# Mutating a minibinder against a bacterial putative methyltransferase

The target was a putative methyltransferase from bacteria: MPHSHDRQAGADNTYAAVFDAVRRIPAGRVTTYGRIARLIGRPRAARQVGYAMHRCPSGLPWHRVINAQGRISLPAASTAALAQRRRLEEEGVVFIGGKVDLDRFGWPDRD

The starting design was an 83-residue minibinder: QSVAEIVEEFFIKLGFMQLMLGQLKYMKDDPEIKALIREYRRLIQELARTGDRSLIPRLEALSERIPDKLNQAMMAEEAAAAQ

Computed backbone of the complex, before any changes:
Amino acid sequence: MPHSHDRQAGADNTYAAVFDAVRRIPAGRVTTYGRIARLIGRPRAARQVGYAMHRCPSGLPWHRVINAQGRISLPAASTAALAQRRRLEEEGVVFIGGKVDLDRFGWPDRD
Amino acid sequence: QSVAEIVEEFFIKLGFMQLMLGQLKYMKDDPEIKALIREYRRLIQELARTGDRSLIPRLEALSERIPDKLNQAMMAEEAAAAQ
Repeated sequence: MPHSHDRQAGADNTYAAVFDAVRRIPAGRVTTYGRIARLIGRPRAARQVGYAMHRCPSGLPWHRVINAQGRISLPAASTAALAQRRRLEEEGVVFIGGKVDLDRFGWPDRD
Repeated sequence: QSVAEIVEEFFIKLGFMQLMLGQLKYMKDDPEIKALIREYRRLIQELARTGDRSLIPRLEALSERIPDKLNQAMMAEEAAAAQ
């Protein structure tokens, strides 16, 4: 019975579920912390998704996750924020006034 | 993996540490956490300036230690807010 693993694995399952969703974001598309929370069946957990991102393996497309306003949430002008923007622009994502059009670039469609 | 690529990866981790710290309500000014993040930044900058790969193990250790402390702080604040 996997019941003792469920309590400890609850946090581990959240990280794994978040990373599985991040892995599925196509190149040239973006999603939001709230959309990931809905995809993993925890629609109110967007803050917890944001916290999971600090553990995101470097090989996963962490750069494709932005906030609900269509903006990068990493500290402004930081190396991390500039790297995220560069990686998205290399994939064809367009920023206008620091904002990505989620109707055009958002994943999954019709969110 | 080049030093420049390694440096960028550490700066990305730093960016998330700073984001997590800024989301804390009560512990965002914790002097121990802030001091660790300052040291992490200084070591990344030293690696970038010198190419001294001997700094990498310490940066890797801080890459585990700092998010663990931030998670502990976040969980403590969430527990307090639930009361």

Binder helix 1 lay across a largely hydrophobic patch formed by target M53, W62, L74, A80 and A83, with binder E8 making salt bridges to target R86 and R87. Helix 3 met target Y15 and R55, and both helices touched target Y51 and H54. All structures and binding effects here were computed rather than measured.

## Helix 1 against target W62 and H54

The first candidate, I12→A, shortened a binder isoleucine that rested on target W62, A80 and A83. It was predicted to grip the target far less firmly than the starting design. Alanine reached only W62, and new contacts elsewhere, including a salt bridge from binder E9 to target R87, apparently could not replace the lost packing.

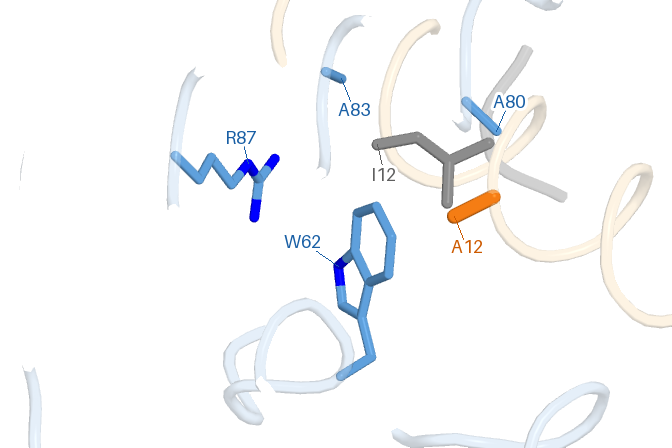
I12→A beside target W62, A80, A83 and R87, with the old side chain gray, the new one orange and target residues blue. Throughout, dashed lines are the polar contacts of just the one model drawn; the text follows the consensus of the predictions, so the two can differ.

M17→F replaced a methionine that had no stable contact with the target. In the prediction, this binder outperformed the starting design, and it became the current lead. The new ring settled against target H54, probably adding enough buried surface to outweigh a lost backbone hydrogen bond between binder Q23 and target R47.

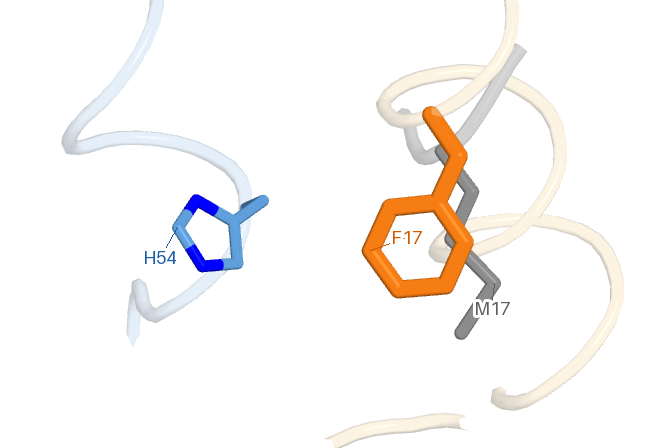
M17→F beside target H54.

F16→L changed the neighbouring phenylalanine, which nestled among target M53, H54, W62 and L74. Carrying it, the binder was expected to attach far less firmly than the current lead. No reliable bound arrangement emerged, suggesting that leucine could not fill the space occupied by the ring.

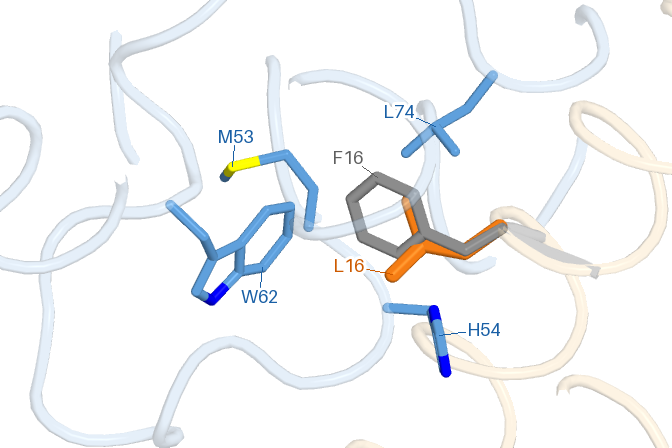
F16→L overlaid on the earlier design's pose, with target M53, H54, W62 and L74.

## The margins of the interface

Q72→E put a negative charge on helix 3, at a position without lasting target contact. Predicted affinity stayed about the same, and the mutation was not kept. The glutamate did not engage the target either, which probably explains the indifference.

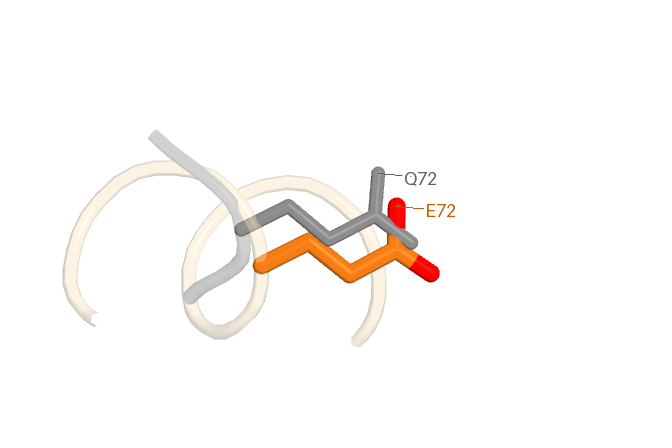
Q72→E, with no target residue near enough to be drawn.

F11→E swapped a ring lying against target T79 for an acid. It hardly moved modelled binding, so F11 stayed. Glutamate still leaned on T79, suggesting that this contact did not require an aromatic side chain.

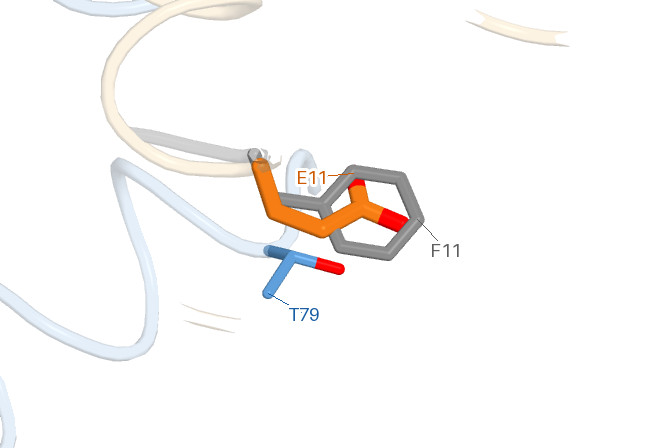
F11→E beside target T79.

## Packing from target Y51 across to L74 and W62

M74→E altered a helix 3 methionine that lay against target R47 and Y51 in the current lead. The resulting binder had a much weaker predicted grip and could not be placed with confidence. An acid near R47 might seem attractive, but methionine's nonpolar contact with the tyrosine probably mattered more.

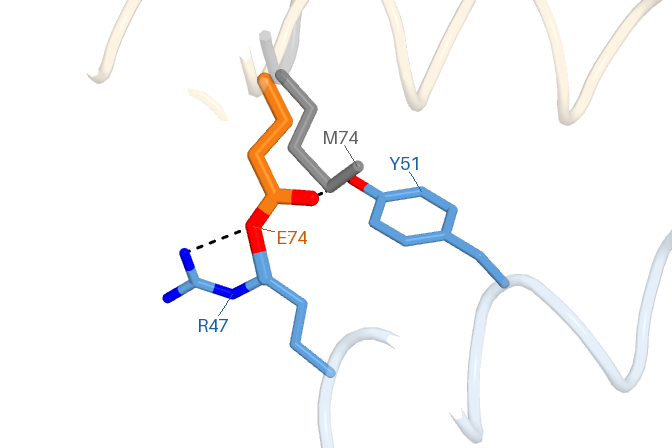
M74→E beside target R47 and Y51.

L19→Y enlarged a binder leucine that touched the target loop at S73 and L74. This candidate was predicted to underperform the current lead by a wide margin. Its placement was uncertain, so crowding of the loop by the rigid ring is only a plausible explanation.

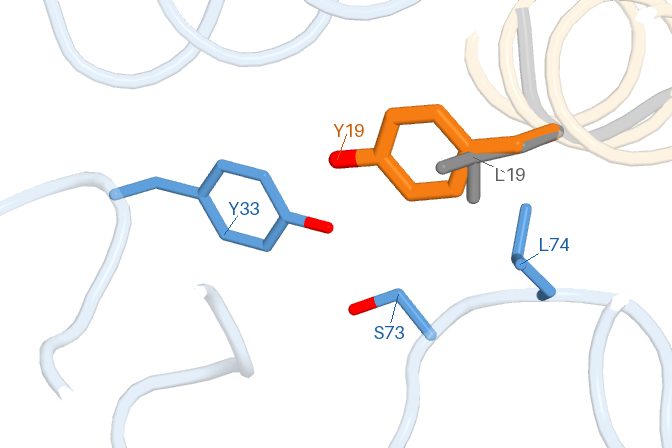
L19→Y overlaid on the earlier design's pose, with target Y33, S73 and L74.

F16→Y added a hydroxyl to the ring seated among target M53, H54, W62 and L74. With it, the binder was expected to attach much less firmly. Tyrosine hydrogen-bonded to target Q84 but lost M53, and nearby contacts shifted, with binder I12 leaving target A80 and binder Q18 leaving target P75. Together with the leucine result, this suggested a pocket suited to a full-sized ring without a polar tip.

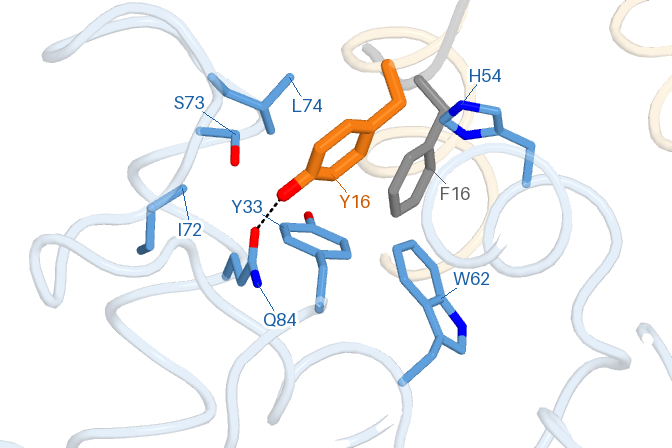
F16→Y among target residues including H54, W62, L74 and Q84.

M74→R put a positive charge in place of the methionine resting on target R47 and Y51. The computed result was a large loss in affinity, with no dependable bound structure. Repulsion from R47 may have contributed, but since both charges fared badly, loss of hydrophobic packing is the simpler reading.

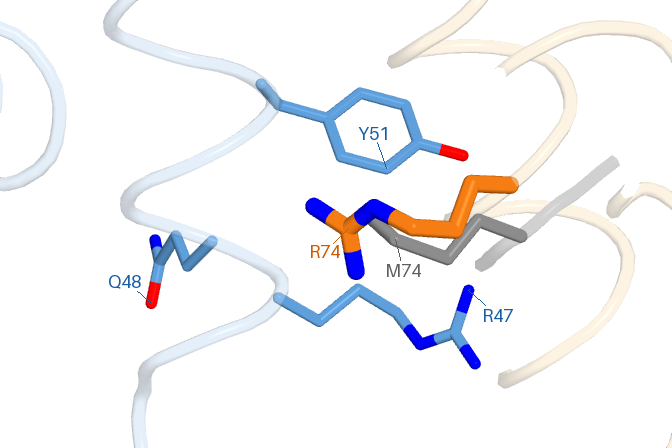
M74→R beside target R47, Q48 and Y51.

L19→T made the side chain against target S73 and L74 smaller and more polar. It severely impaired predicted binding and left the binder's position unresolved. With tyrosine also disfavored, the loop seemed to suit leucine's particular size and nonpolar shape.

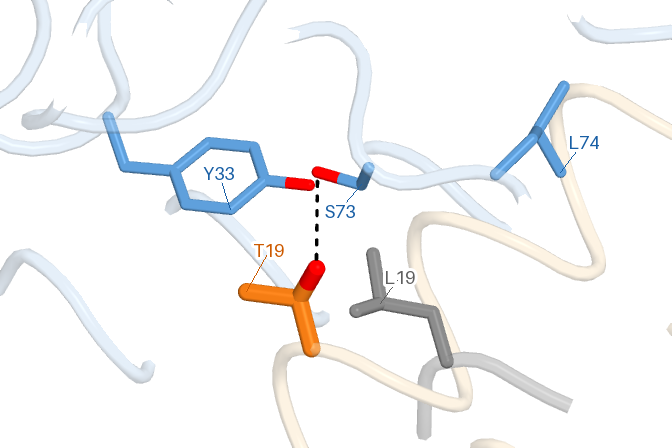
L19→T beside target Y33, S73 and L74.

I12→W introduced the bulkiest side chain where isoleucine touched target W62 and A80 in the current lead. The modelled grip was far weaker, and no convincing complex formed. Alanine had probably underfilled this space, whereas tryptophan probably overfilled it. The current lead still carried only M17→F.

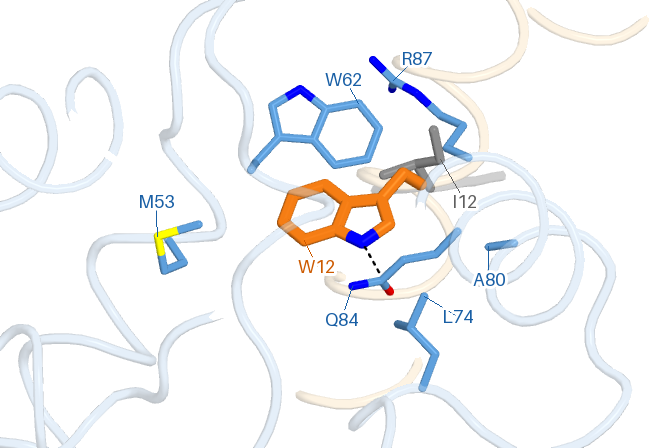
I12→W among target residues including M53, W62, L74 and A80.

## Around target Y15, H54 and R55

N71→D turned an amide on helix 3, which only grazed target Y15 and Y51, into a carboxylate. The binder bearing it was predicted to outperform the current lead and took its place. Aspartate formed hydrogen bonds to target Y15 and H54 and a salt bridge with R55. Binder P67 also engaged target R55 and binder L70 met target H54, although binder M20 lost a backbone hydrogen bond to target Y51. The likely advantage was a charge that complemented the arginine and nearby hydrogen-bond donors without adding bulk.

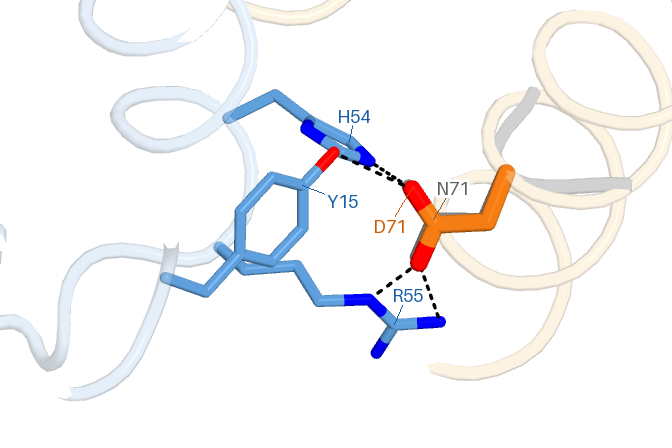
N71→D with target Y15, H54 and R55, the old binder overlaid on the new pose.

M20→A trimmed a helix 1 methionine lying against target Y51 and H54. Carrying it, the binder was expected to attach more firmly, and this candidate became the current lead. Alanine still touched Y51 and H54, while binder L19 picked up contact with target L74, and target Y51 gained packing from binder Q23 and a backbone hydrogen bond with binder L70. The small, helix-favoring residue may have let both helices sit closer to the target.

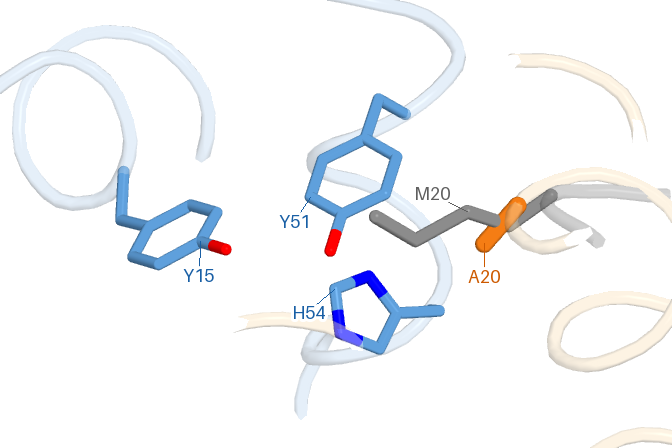
M20→A beside target Y15, Y51 and H54.

## Along the face of helix 1

F11→Q placed a neutral amide where the phenylalanine met target T79. The prediction was a loss in affinity relative to the current lead. Glutamine kept the T79 contact and binder L24 reached target Y51, but binder D71 lost its hydrogen bonding to that tyrosine. Glutamate had been tolerated here in an earlier lead, and the local contacts do not explain the difference.

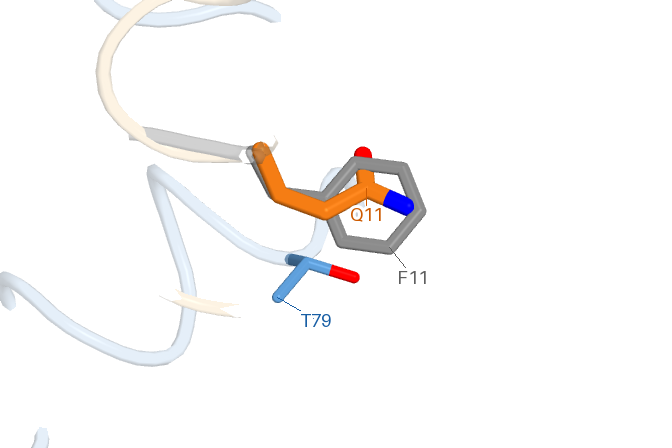
F11→Q beside target T79.

A20→V added bulk to the alanine tucked against target Y51 and H54. It sharply impaired modelled binding. Valine retained those contacts, but binder L19 left target L74 and binder P67 lost its backbone hydrogen bond to target R55. Because the longer, flexible methionine had been accommodated, the likely trouble was valine's branching next to the backbone, which is hard to fit in a tight space and less favorable in a helix.

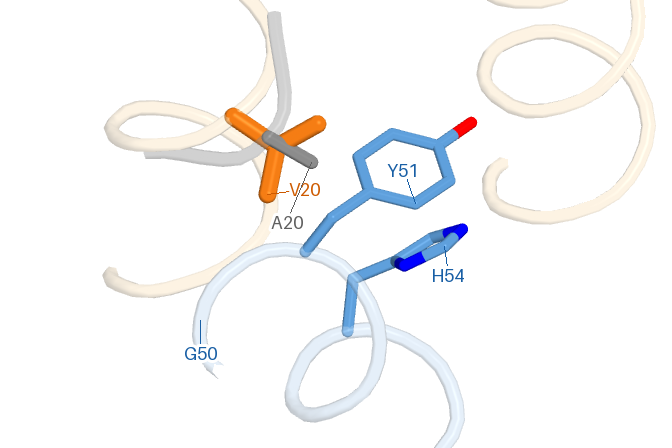
A20→V beside target G50, Y51 and H54.

I12→K brought a charge to the position bordered by target W62, A80 and A83. This binder was predicted to grip far less firmly than the current lead. Lysine kept only W62, and a new hydrogen bond from binder E9 to target S58 did not compensate. As the other mutations here had implied, the site appeared to need a medium-sized hydrophobic residue.

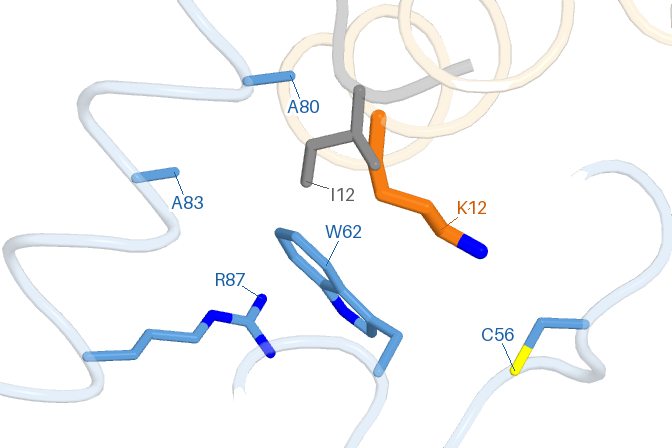
I12→K among target C56, W62, A80, A83 and R87.

## The whole interface

The best design carried M17→F/M20→A/N71→D. It was predicted to bind far better than the starting design, with a confidently modelled interface.

Its sequence was: QSVAEIVEEFFIKLGFFQLALGQLKYMKDDPEIKALIREYRRLIQELARTGDRSLIPRLEALSERIPDKLDQAMMAEEAAAAQ

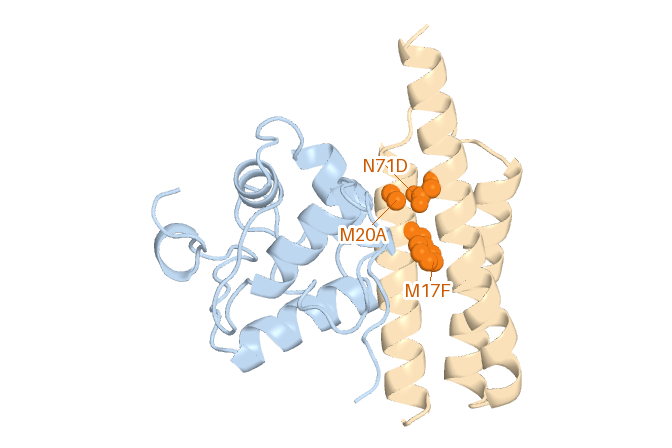
The final complex, with the target pale blue, the binder pale orange and side chains that differ from the start as orange spheres.

The predictions favored a closely fitted hydrophobic face on binder helix 1: isoleucine at 12 against target W62, A80 and A83, phenylalanine at 16 among target M53, H54, W62 and L74, and leucine at 19 on the target's S73–L74 loop. They also favored an aromatic ring at 17 against target H54 and a small alanine at 20 against target Y51 and H54.

On helix 3, they favored aspartate at 71, facing target Y15, Y51, H54 and R55, and nonpolar methionine at 74 on target Y51. Binder E8 paired with target R86 and R87, and binder D68 with target R55, although neither acid was mutated to test its contribution.

Binder positions 11 and 72 each accepted glutamate without predicted benefit, while glutamine at 11 was disfavored. The changes the predictions most strongly discouraged were shrinking, enlarging or charging position 12, removing or hydroxylating the ring at 16, a bulky or small polar residue at 19, branching near the backbone at 20, and either charge at 74.